Researcher: The target is the bacterial sulfur reduction protein DsrE: MEYPEFLLTLTAHERDSNNVTIAFTMGMKGAQKGYKTELILLSDGVHLAKKGYAETIDIGAPFKPMAELLPAFLEAGGTLKVCGNCMEHNGVKEEDLVEEAEIVSADYVVDAVMNSKRSLQLN

The starting antibody Fv, numbered sequentially along each chain, is: VH: QVQLVQSGAEVKKPGSSVKVSCKASGGTSSISNISWVRQAPGQGLEYLGEVFSIDDGTNYNKKFKGRVTITADKSTSTAYMELSSLRSEDTAVYYCARSDISYENFISPFAYWGQGTMVTVSS VL: DVVMTQSPLSLPVTLGQPASISCRSSQSLDDPGRRIRLNWFQQRPGQSPRRLIYKVSNRASGVPDRFSGSGSGTDFTLKISRVEAEDVGVYYCMQRYWAPYTFGQGTKLEIK

Backbone model:
């Protein structure tokens, strides 16, 4: 099993729109540079994977809005993971998620952190 | 629906440069990257690199690093690939390709291909 | 770079018979999320490449259901259940998981 080279974790949702924007910007840039890049949503961050949710986040220039950043991250080859227990705790259902999001276990999250080359963790 | 129309065939001398254009028309003008692939006569396909529409970021195959420049002009919906210091082994058909971004961020890479541009390098 | 190796390189097939093309990668393409970025393309004589299969087994729009893809890890297969005359061309696998993206060397399918 291959783990990411560049791992991001994000616990924030719209309550810290700056960190959301930074996480997806750095994830997009990592993927563009050819690093195997993965972003894992934890805690409140799981809401960002819901259809239509991230599109409401726009912190303004010079940053791009999340409506552009999420698809750009995915198109550059980034992968989006969502903690299953965090989804259950937050009432987020699998049917609510964007198609590219994948549900992962706590065991996977620990393995990804321990086996990635570098990580950036935003809260 | 999306169509990719490339510039016409070119004959170049060794050591010169070539710039091939790829104009997108029809369909959505949404966020998507343009990739470039070449095919030498009687040979297989080779990836050159891509430009990301969100920020004009690029990623190049390291085999062509320093010789290839890929750009985009959003105002004309046109991407360009410039290859410098041409050698006879650069004789090939050059293709552009684009992703399809469907409902709910489904990314379908290399969904649309241009017609190809023959570049002949001879002395 | 990840090397993609196709077998066979030349594939003569009788009309109406099945065809199978193998593609092997030099490194695993498995992702923990099981979304393997392995694609198949068809290039008919004199034409641009056309995408057939993405993510190992998903048919692109307009691709007949006689085409199917399978595999994981390092080993992938494209199958045509019943070859038709319009299937003549060269078939390429491509990985989009490790930079730079790389293609197999191609399999030329011919009607014998």
């Amino acid at each position: 099993m291959e783990y990411p080279e560049f791992l991001l974790t994000l616990t924030a949702h719209e309550r810290d729109s700056n960190n959301v924007t930074i996480a997806f910007t750095m994830g997009m840039k990592g993927a563009q540079k050819g690093y195997k890049t993965e972003l894992i949503l934890l805690s409140d961050g799981v809401h960002l994977a819901k259809k239509g949710y991230a599109e409401t986040i726009d912190i303004g220039a010079p940053f791009k809005p999340m409506a552009e950043l999420l698809p750009a991250f995915l198109e550059a080859g980034g992968t989006l993971k969502v903690c299953g227990n965090c989804m259950e705790h937050n009432g987020v259902k699998e049917e609510d998620l964007v198609e590219e999001a994948e549900i992962v276990s706590a065991d996977y999250v620990v393995d990804a952190v321990m086996n990635s080359k570098r990580s950036l963790q935003l809260n | 629906q999306v169509q990719l129309v490339q510039s016409g065939a070119e004959v170049k001398k060794p050591g010169s440069s070539v710039k091939v254009s790829c104009k997108a028309s029809g369909g959505t003008s949404s966020i998507s990257n343009i990739s470039w692939v070449r095919q030498a006569p009687g040979q297989g396909l080779e990836y050159l690199g891509e430009v990301f529409s969100i920020d004009d970021g690029t990623n190049y195959n390291k085999k062509f690093k320093g010789r290839v420049t890929i750009t985009a002009d959003k105002s004309t919906s046109t991407a360009y690939m410039e290859l410098s210091s041409l050698r006879s082994e650069d004789t090939a058909v050059y293709y552009c390709a684009r992703s399809d971004i469907s409902y709910e961020n489904f990314i379908s890479p290399f969904a649309y291909w241009g017609q190809g541009t023959m570049v002949t390098v001879s002395s | 770079d990840v090397v993609m190796t196709q077998s066979p390189l030349s594939l003569p097939v009788t009309l109406g018979q099945p065809a199978s093309i193998s593609c092997r990668s030099s490194q695993s393409l498995d992702d923990p999320g099981r979304r393997i970025r392995l694609n198949w393309f068809q290039q008919r004589p004199g034409q641009s490449p056309r995408r057939l299969i993405y993510k190992v087994s998903n048919r692109a729009s307009g691709v007949p259901d006689r085409f199917s893809g399978s595999g994981s890890g390092t080993d992938f297969t494209l199958k045509i259940s019943r070859v038709e005359a319009e299937d003549v061309g060269v078939y390429y696998c491509m990985q989009r998981y490790w930079a730079p993206y790389t293609f197999g060397q191609g399999t030329k399918l011919e009607i014998k």

Modeller: Every structure and binding outcome discussed here is a computational prediction, not a measurement.

Researcher: The starting design is our reference. VL Ala99 rests against target Gly34. Which way does binding move with Ala99 to Arg?

Modeller: Sharply upward in the prediction, and this mutant becomes the reference. Arginine keeps that contact and hydrogen bonds to the backbone of target Ala76, probably reaching a carbonyl that alanine's side chain cannot use.

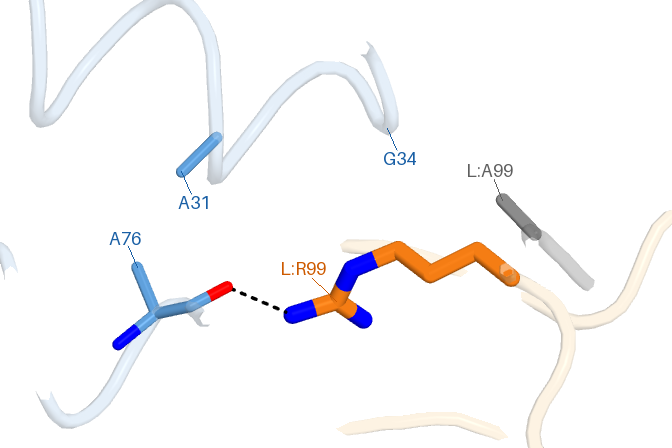
VL Ala99 to Arg, with the old side chain gray, the new one orange, and target Ala31, Gly34 and Ala76 blue. The close-ups each come from a single predicted structure, whose polar contacts are dashed; the discussion ignores those that don't recur across predictions.

Researcher: VL Arg34 only grazes target Glu102. Is Arg34 to Ala an improvement or a regression?

Modeller: A predicted improvement, so it carries forward. Alanine sits against target Glu102, and VL Arg37 gains a hydrogen bond to target Thr79, although VL Arg96 and Arg99 lose contacts with target Glu75 and Gly34, respectively. Removing a bulky, little-used side chain may help the loop settle.

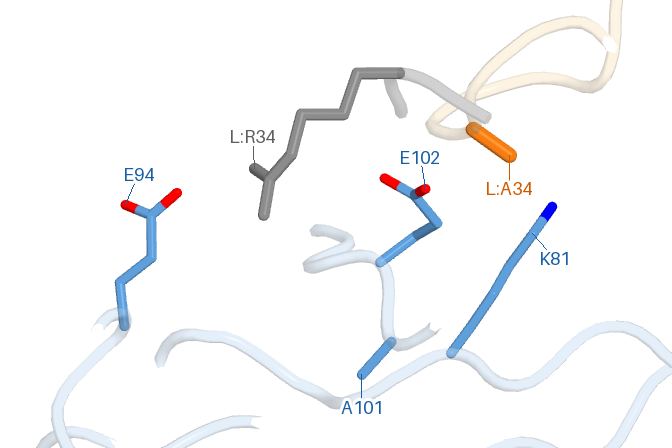
VL Arg34 to Ala, with target Lys81, Ala101 and Glu102.

Researcher: VH Asn59 hydrogen bonds to the backbone of target Gln32. Is Asn59 to Asp favourable?

Modeller: No, it is predicted to be strongly unfavourable, and the reference stands. Aspartate hardly meets target Gln32. The likely reason is that asparagine's amide can donate a hydrogen bond to a backbone carbonyl, whereas a carboxylate of similar size cannot.

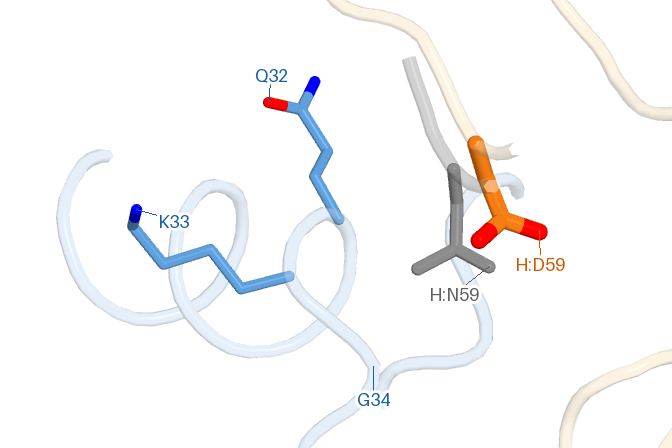
VH Asn59 to Asp, with target Gln32, Lys33 and Gly34.

Researcher: VH Ile31 lies against target Glu68 and Pro71, while VH Ser102 has no lasting target contact. Where does binding go with Ile31 to Asn plus Ser102 to Thr?

Modeller: Predicted binding stays about flat, and neither mutation is kept. Asparagine just brushes target Glu75, and threonine finds no partner. This suggests that the isoleucine's packing contributes little here.

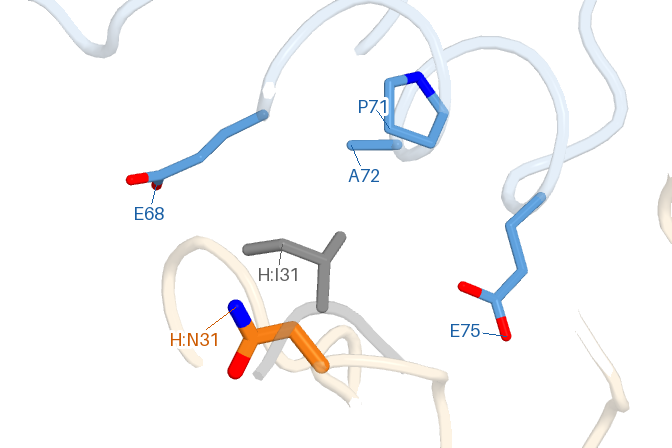
VH Ile31 to Asn, with target Glu68, Pro71 and Glu75.

Researcher: VH Phe52 packs against target Gln32 and Ala76, and VL Arg99 bonds to the latter's backbone. Is Phe52 to Ser with Arg99 to Ala an improvement or a regression?

Modeller: A large predicted regression, so the reference holds. No reliable binding arrangement emerges, leaving no contacts to interpret. The mutant both undoes an earlier gain and removes an aromatic surface, and their shares cannot be separated.

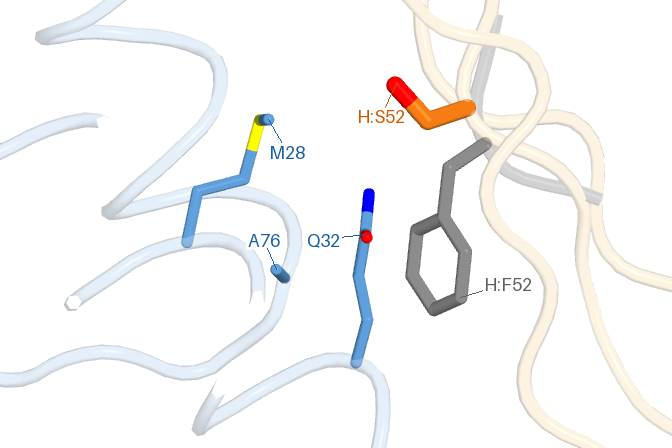
VH Phe52 to Ser, with target Met28, Gln32 and Ala76.

Researcher: VL Pro32 touches target Tyr108, and its backbone bonds to target Lys81. VL Gly33 skims target Glu102, Ile103 and Val104. Is Pro32 to Ile with Gly33 to Ser favourable?

Modeller: No, the prediction is unfavourable, and both are dropped. Isoleucine contacts target Met1 and Tyr108, and serine hydrogen bonds to target Glu102, but the bond to target Lys81 goes, as does that between VL Arg37 and target Thr79. Replacing proline and glycine together may distort the turn.

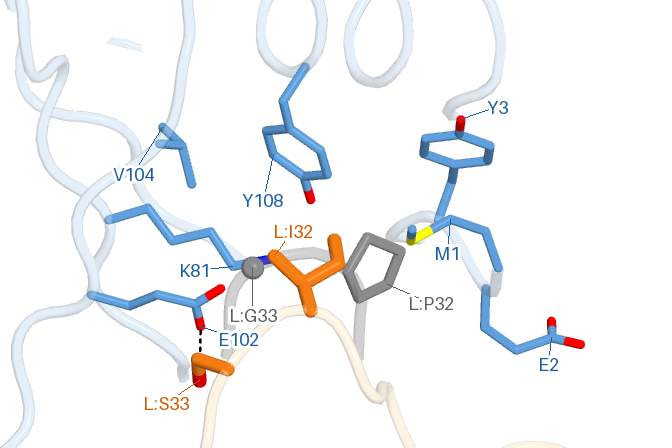
VL Pro32 to Ile and Gly33 to Ser, with target Met1, Lys81, Glu102 and Tyr108.

Researcher: VL Asp31 forms a salt bridge with target Lys81 but sits near the like charge of target Glu38. Which way does Asp31 to Gly move binding?

Modeller: Downward in the model, so aspartate stays. Glycine only grazes target Glu2, and VL Arg35 loses its salt bridge and backbone hydrogen bond to target Glu102. Aspartate's charge pairing and support for the loop seem to outweigh the repulsion.

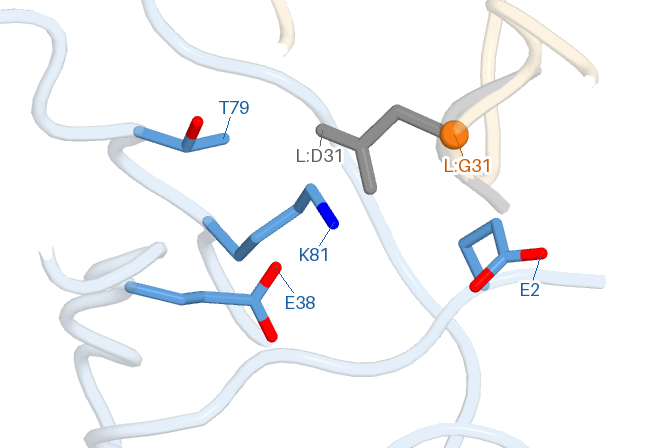
VL Asp31 to Gly, with target Glu2, Glu38 and Lys81.

Researcher: VL Pro32 still contacts target Lys81 and Tyr108, while VL Asn58 has no regular partner. Does Pro32 to Gly with Asn58 to Arg improve on the reference or fall behind?

Modeller: It improves predicted binding and becomes the reference. Arginine forms a salt bridge with target Glu99, while glycine scarcely reaches target Met1. The backbones of VL Asp30, Asp31 and Ala34 gain hydrogen bonds to target Glu2, Lys81 and Glu102, respectively, and VL Asp31 sheds both its salt bridge and its repulsion. The new charge pair, a more flexible loop, or both could be responsible.

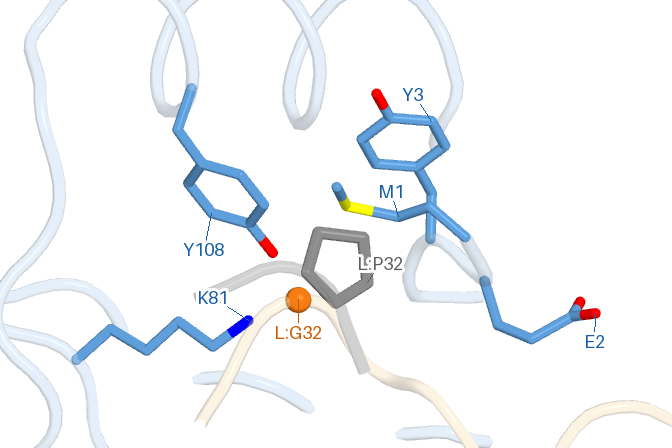
VL Pro32 to Gly, with target Met1, Glu2, Lys81 and Tyr108.

Researcher: VL Arg99 hydrogen bonds to the backbone of target Ala76. Is Arg99 to Tyr a favourable change?

Modeller: No, it is computed to be unfavourable, and arginine remains. Tyrosine leans on target Gly34, and VH Asn59 gains packing against target Gln32, but the bond to target Ala76 is lost. Packing apparently does not make up for it.

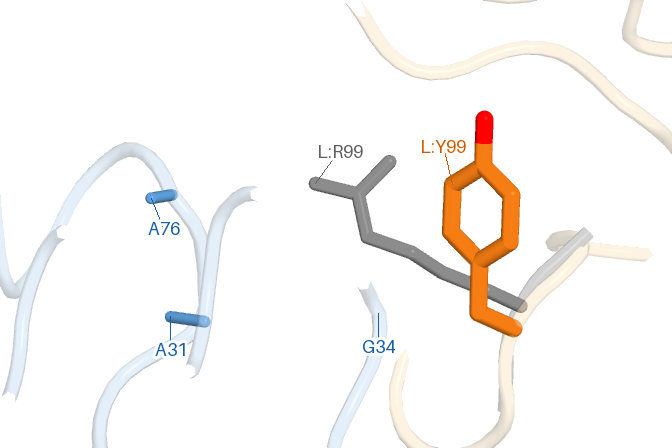
VL Arg99 to Tyr, with target Ala31, Gly34 and Ala76.

Researcher: VH Phe52 lies against target Gln32 and Ala76, and VL Tyr101 brushes that same alanine. Where does binding go with Phe52 to Tyr plus Tyr101 to Ile?

Modeller: Steeply downward, by prediction, so neither is kept. The new tyrosine preserves phenylalanine's contacts, isoleucine has no stable target contact, and some contacts appear elsewhere, none of which explains the drop. A poorly accommodated hydroxyl or disturbed packing between VH and VL is possible.

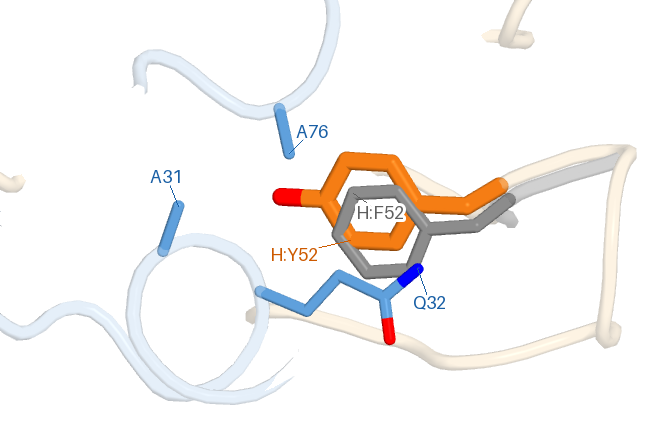
VH Phe52 to Tyr, with target Ala31, Gln32 and Ala76.

Researcher: VL Gly32 hardly meets target Met1, and VL Ile36 makes no persistent target contact. Is Gly32 to Lys with Ile36 to Leu an improvement or a regression?

Modeller: A modelled improvement, giving a new reference. Lysine hydrogen bonds to the backbones of target Glu99 and Ala101, and engages target Glu102 through packing and its own backbone. Leucine rests on target Glu100. VH Tyr103 and Phe106 pick up target Glu55 and Val98, respectively, while VH Asn33 loses its hold on target Glu75 and VH Ile107 its bond to target Glu100. The pair seems to reseat the antibody around this acidic loop.

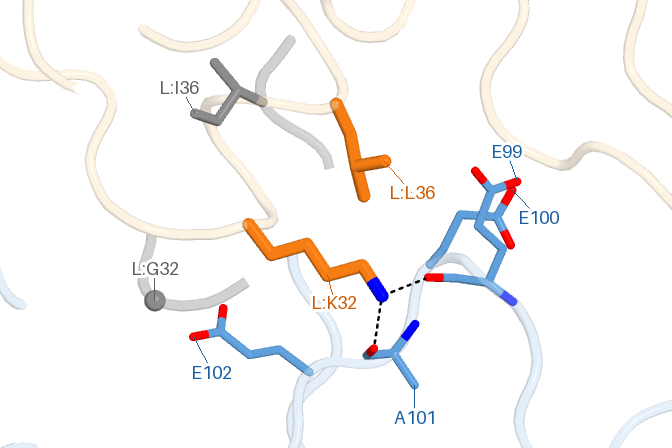
VL Gly32 to Lys and Ile36 to Leu, with the old binder laid onto the new pose beside target Glu99, Glu100, Ala101 and Glu102.

Researcher: VH Ile101 touches target Glu75. VL Lys55 packs against target Glu99 and forms salt bridges with it and target Glu100. Is Ile101 to Glu with Lys55 to Arg favourable?

Modeller: No, predicted binding is worse, and the reference is unchanged. Arginine keeps the salt bridges but not the packing, glutamate finds no steady partner, and VH Ile31 leaves target Glu68. Repulsion from target Glu75 is plausible, though either mutation could be at fault.

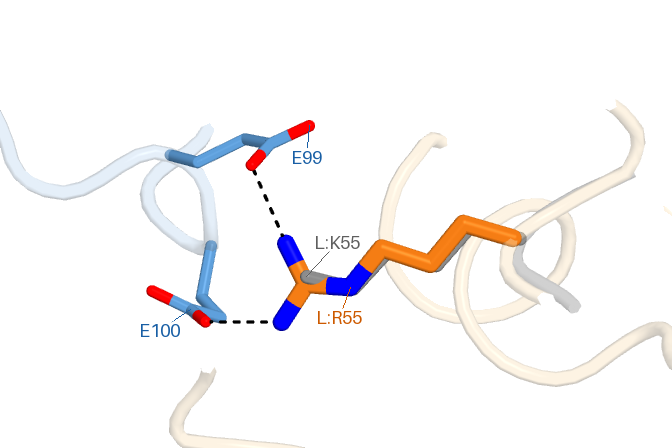
VL Lys55 to Arg, with target Glu99 and Glu100.

Researcher: VH Ile107 sits against target Leu74 and Glu100. Which way does binding move with Ile107 to Leu?

Modeller: It stays roughly level in the prediction, so isoleucine is retained. Leucine touches the same residues, suggesting that this spot accepts either hydrophobic shape.

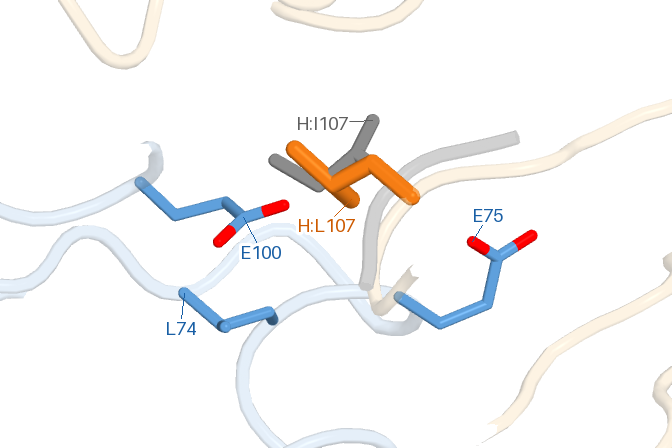
VH Ile107 to Leu, with target Leu74, Glu75 and Glu100.

Researcher: VL Leu36 rests on target Glu100. Is the reversal, Leu36 to Ile, an improvement or a regression?

Modeller: A large computed regression, so leucine stays. Isoleucine loses the contact and the antibody shifts. VH Asn33 and Ser99 engage target Glu75, but VH Tyr103 leaves target Glu55, and VH Phe106 leaves target Leu70 and Pro71. This single mutation shows that leucine matters with VL Lys32 present, perhaps because branching nearer the backbone does not fit this arrangement.

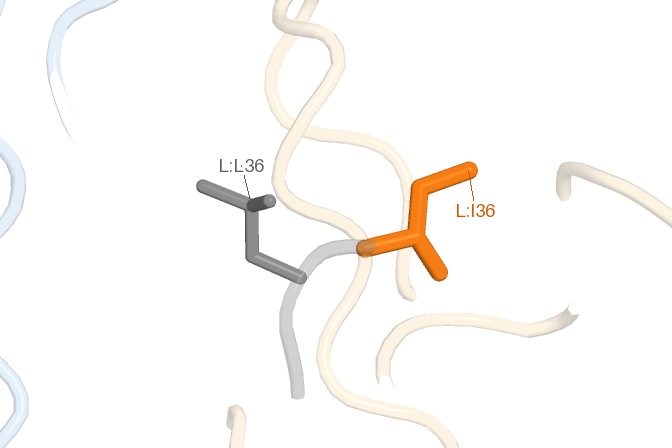
VL Leu36 to Ile, with the old binder laid onto the new pose and no target residue near enough to draw.

Researcher: VH Asn33 grazes target Glu75. VH Asp55 forms a salt bridge with target Lys29 and a hydrogen bond with target Gln32. Is Asn33 to Tyr with Asp55 to Asn favourable?

Modeller: No, it is unfavourable in the model, and both are discarded. Tyrosine packs against target Glu75, and VL Arg99 gains a bond to the backbone of target Ala31. Asparagine keeps the bond to target Gln32 but loses the salt bridge, and VH Ile54 loses its backbone bond to target Lys64. The missing charge may be the cause, but it is not tested alone.

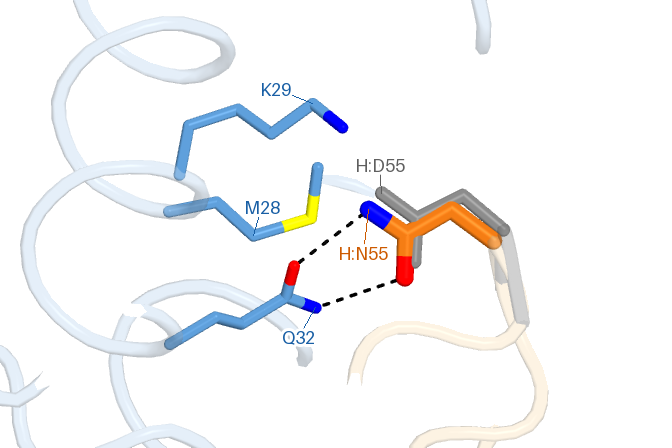
VH Asp55 to Asn, with target Met28, Lys29 and Gln32.

Researcher: VH Ile101 contacts target Glu75. Where does binding go with Ile101 to Val?

Modeller: Essentially nowhere, by prediction, and the reference stands. Valine keeps the contact, so isoleucine's extra carbon appears dispensable.

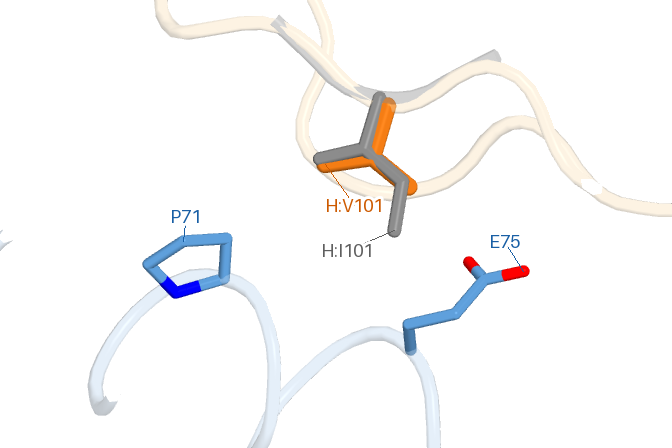
VH Ile101 to Val, with target Pro71 and Glu75.

Researcher: VH Ser102 has no consistent target contact. Is Ser102 to Thr alone an improvement or a regression?

Modeller: Neither; it is predicted to perform on par, and serine stays. Threonine also fails to engage the target, which probably explains the indifference.

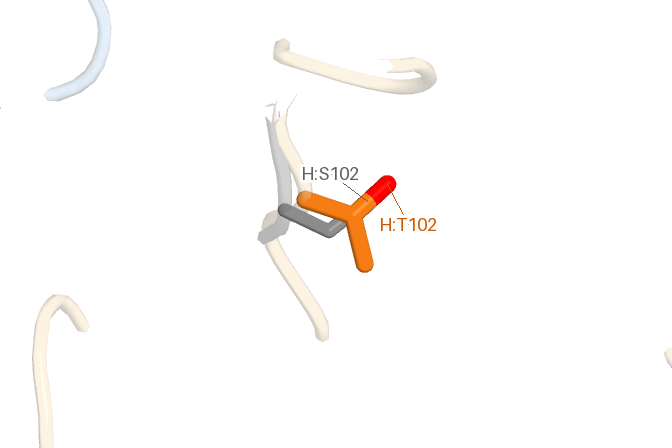
VH Ser102 to Thr, with no target residue near enough to draw.

Researcher: Which design is best overall?

Modeller: The current reference, predicted to bind far better than the start. VH is unchanged, and VL carries Pro32 to Lys, Arg34 to Ala, Ile36 to Leu, Asn58 to Arg and Ala99 to Arg: VH: QVQLVQSGAEVKKPGSSVKVSCKASGGTSSISNISWVRQAPGQGLEYLGEVFSIDDGTNYNKKFKGRVTITADKSTSTAYMELSSLRSEDTAVYYCARSDISYENFISPFAYWGQGTMVTVSS VL: DVVMTQSPLSLPVTLGQPASISCRSSQSLDDKGARLRLNWFQQRPGQSPRRLIYKVSRRASGVPDRFSGSGSGTDFTLKISRVEAEDVGVYYCMQRYWRPYTFGQGTKLEIK

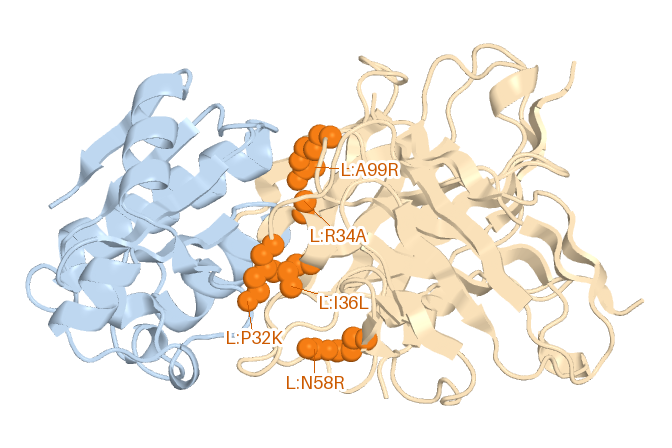
The final complex, with the target pale blue, the binder pale orange and side chains that differ from the start as orange spheres.

Researcher: What does this target want from a binder?

Modeller: The predictions favour positive side chains around the target's acidic loop from Glu99 to Glu102. VL Lys55 and Arg58 form salt bridges there and VL Lys32 bonds to the backbone, though their individual contributions are not isolated. Nearby, the predictions favour leucine at VL 36, a small residue at VL 34 and aspartate at VL 31, facing target Lys81. They also favour hydrogen bond donors aimed at the target's backbone: VL Arg99 for target Ala76 and VH Asn59 for target Gln32.

Across the target's helices, the modelled interface uses hydrophobic and aromatic packing from VH Phe52, Ile54, Tyr103, Phe106 and Ile107, with VH Asp55 pairing with target Lys29. Similar hydrophobic side chains are tolerated at VH 101 and 107. The predictions argue against aspartate at VH 59, glycine at VL 31, tyrosine or alanine at VL 99 and isoleucine at VL 36. Paired mutations also suggest caution about replacing VH Phe52, neutralising VH Asp55 or placing an acid beside target Glu75.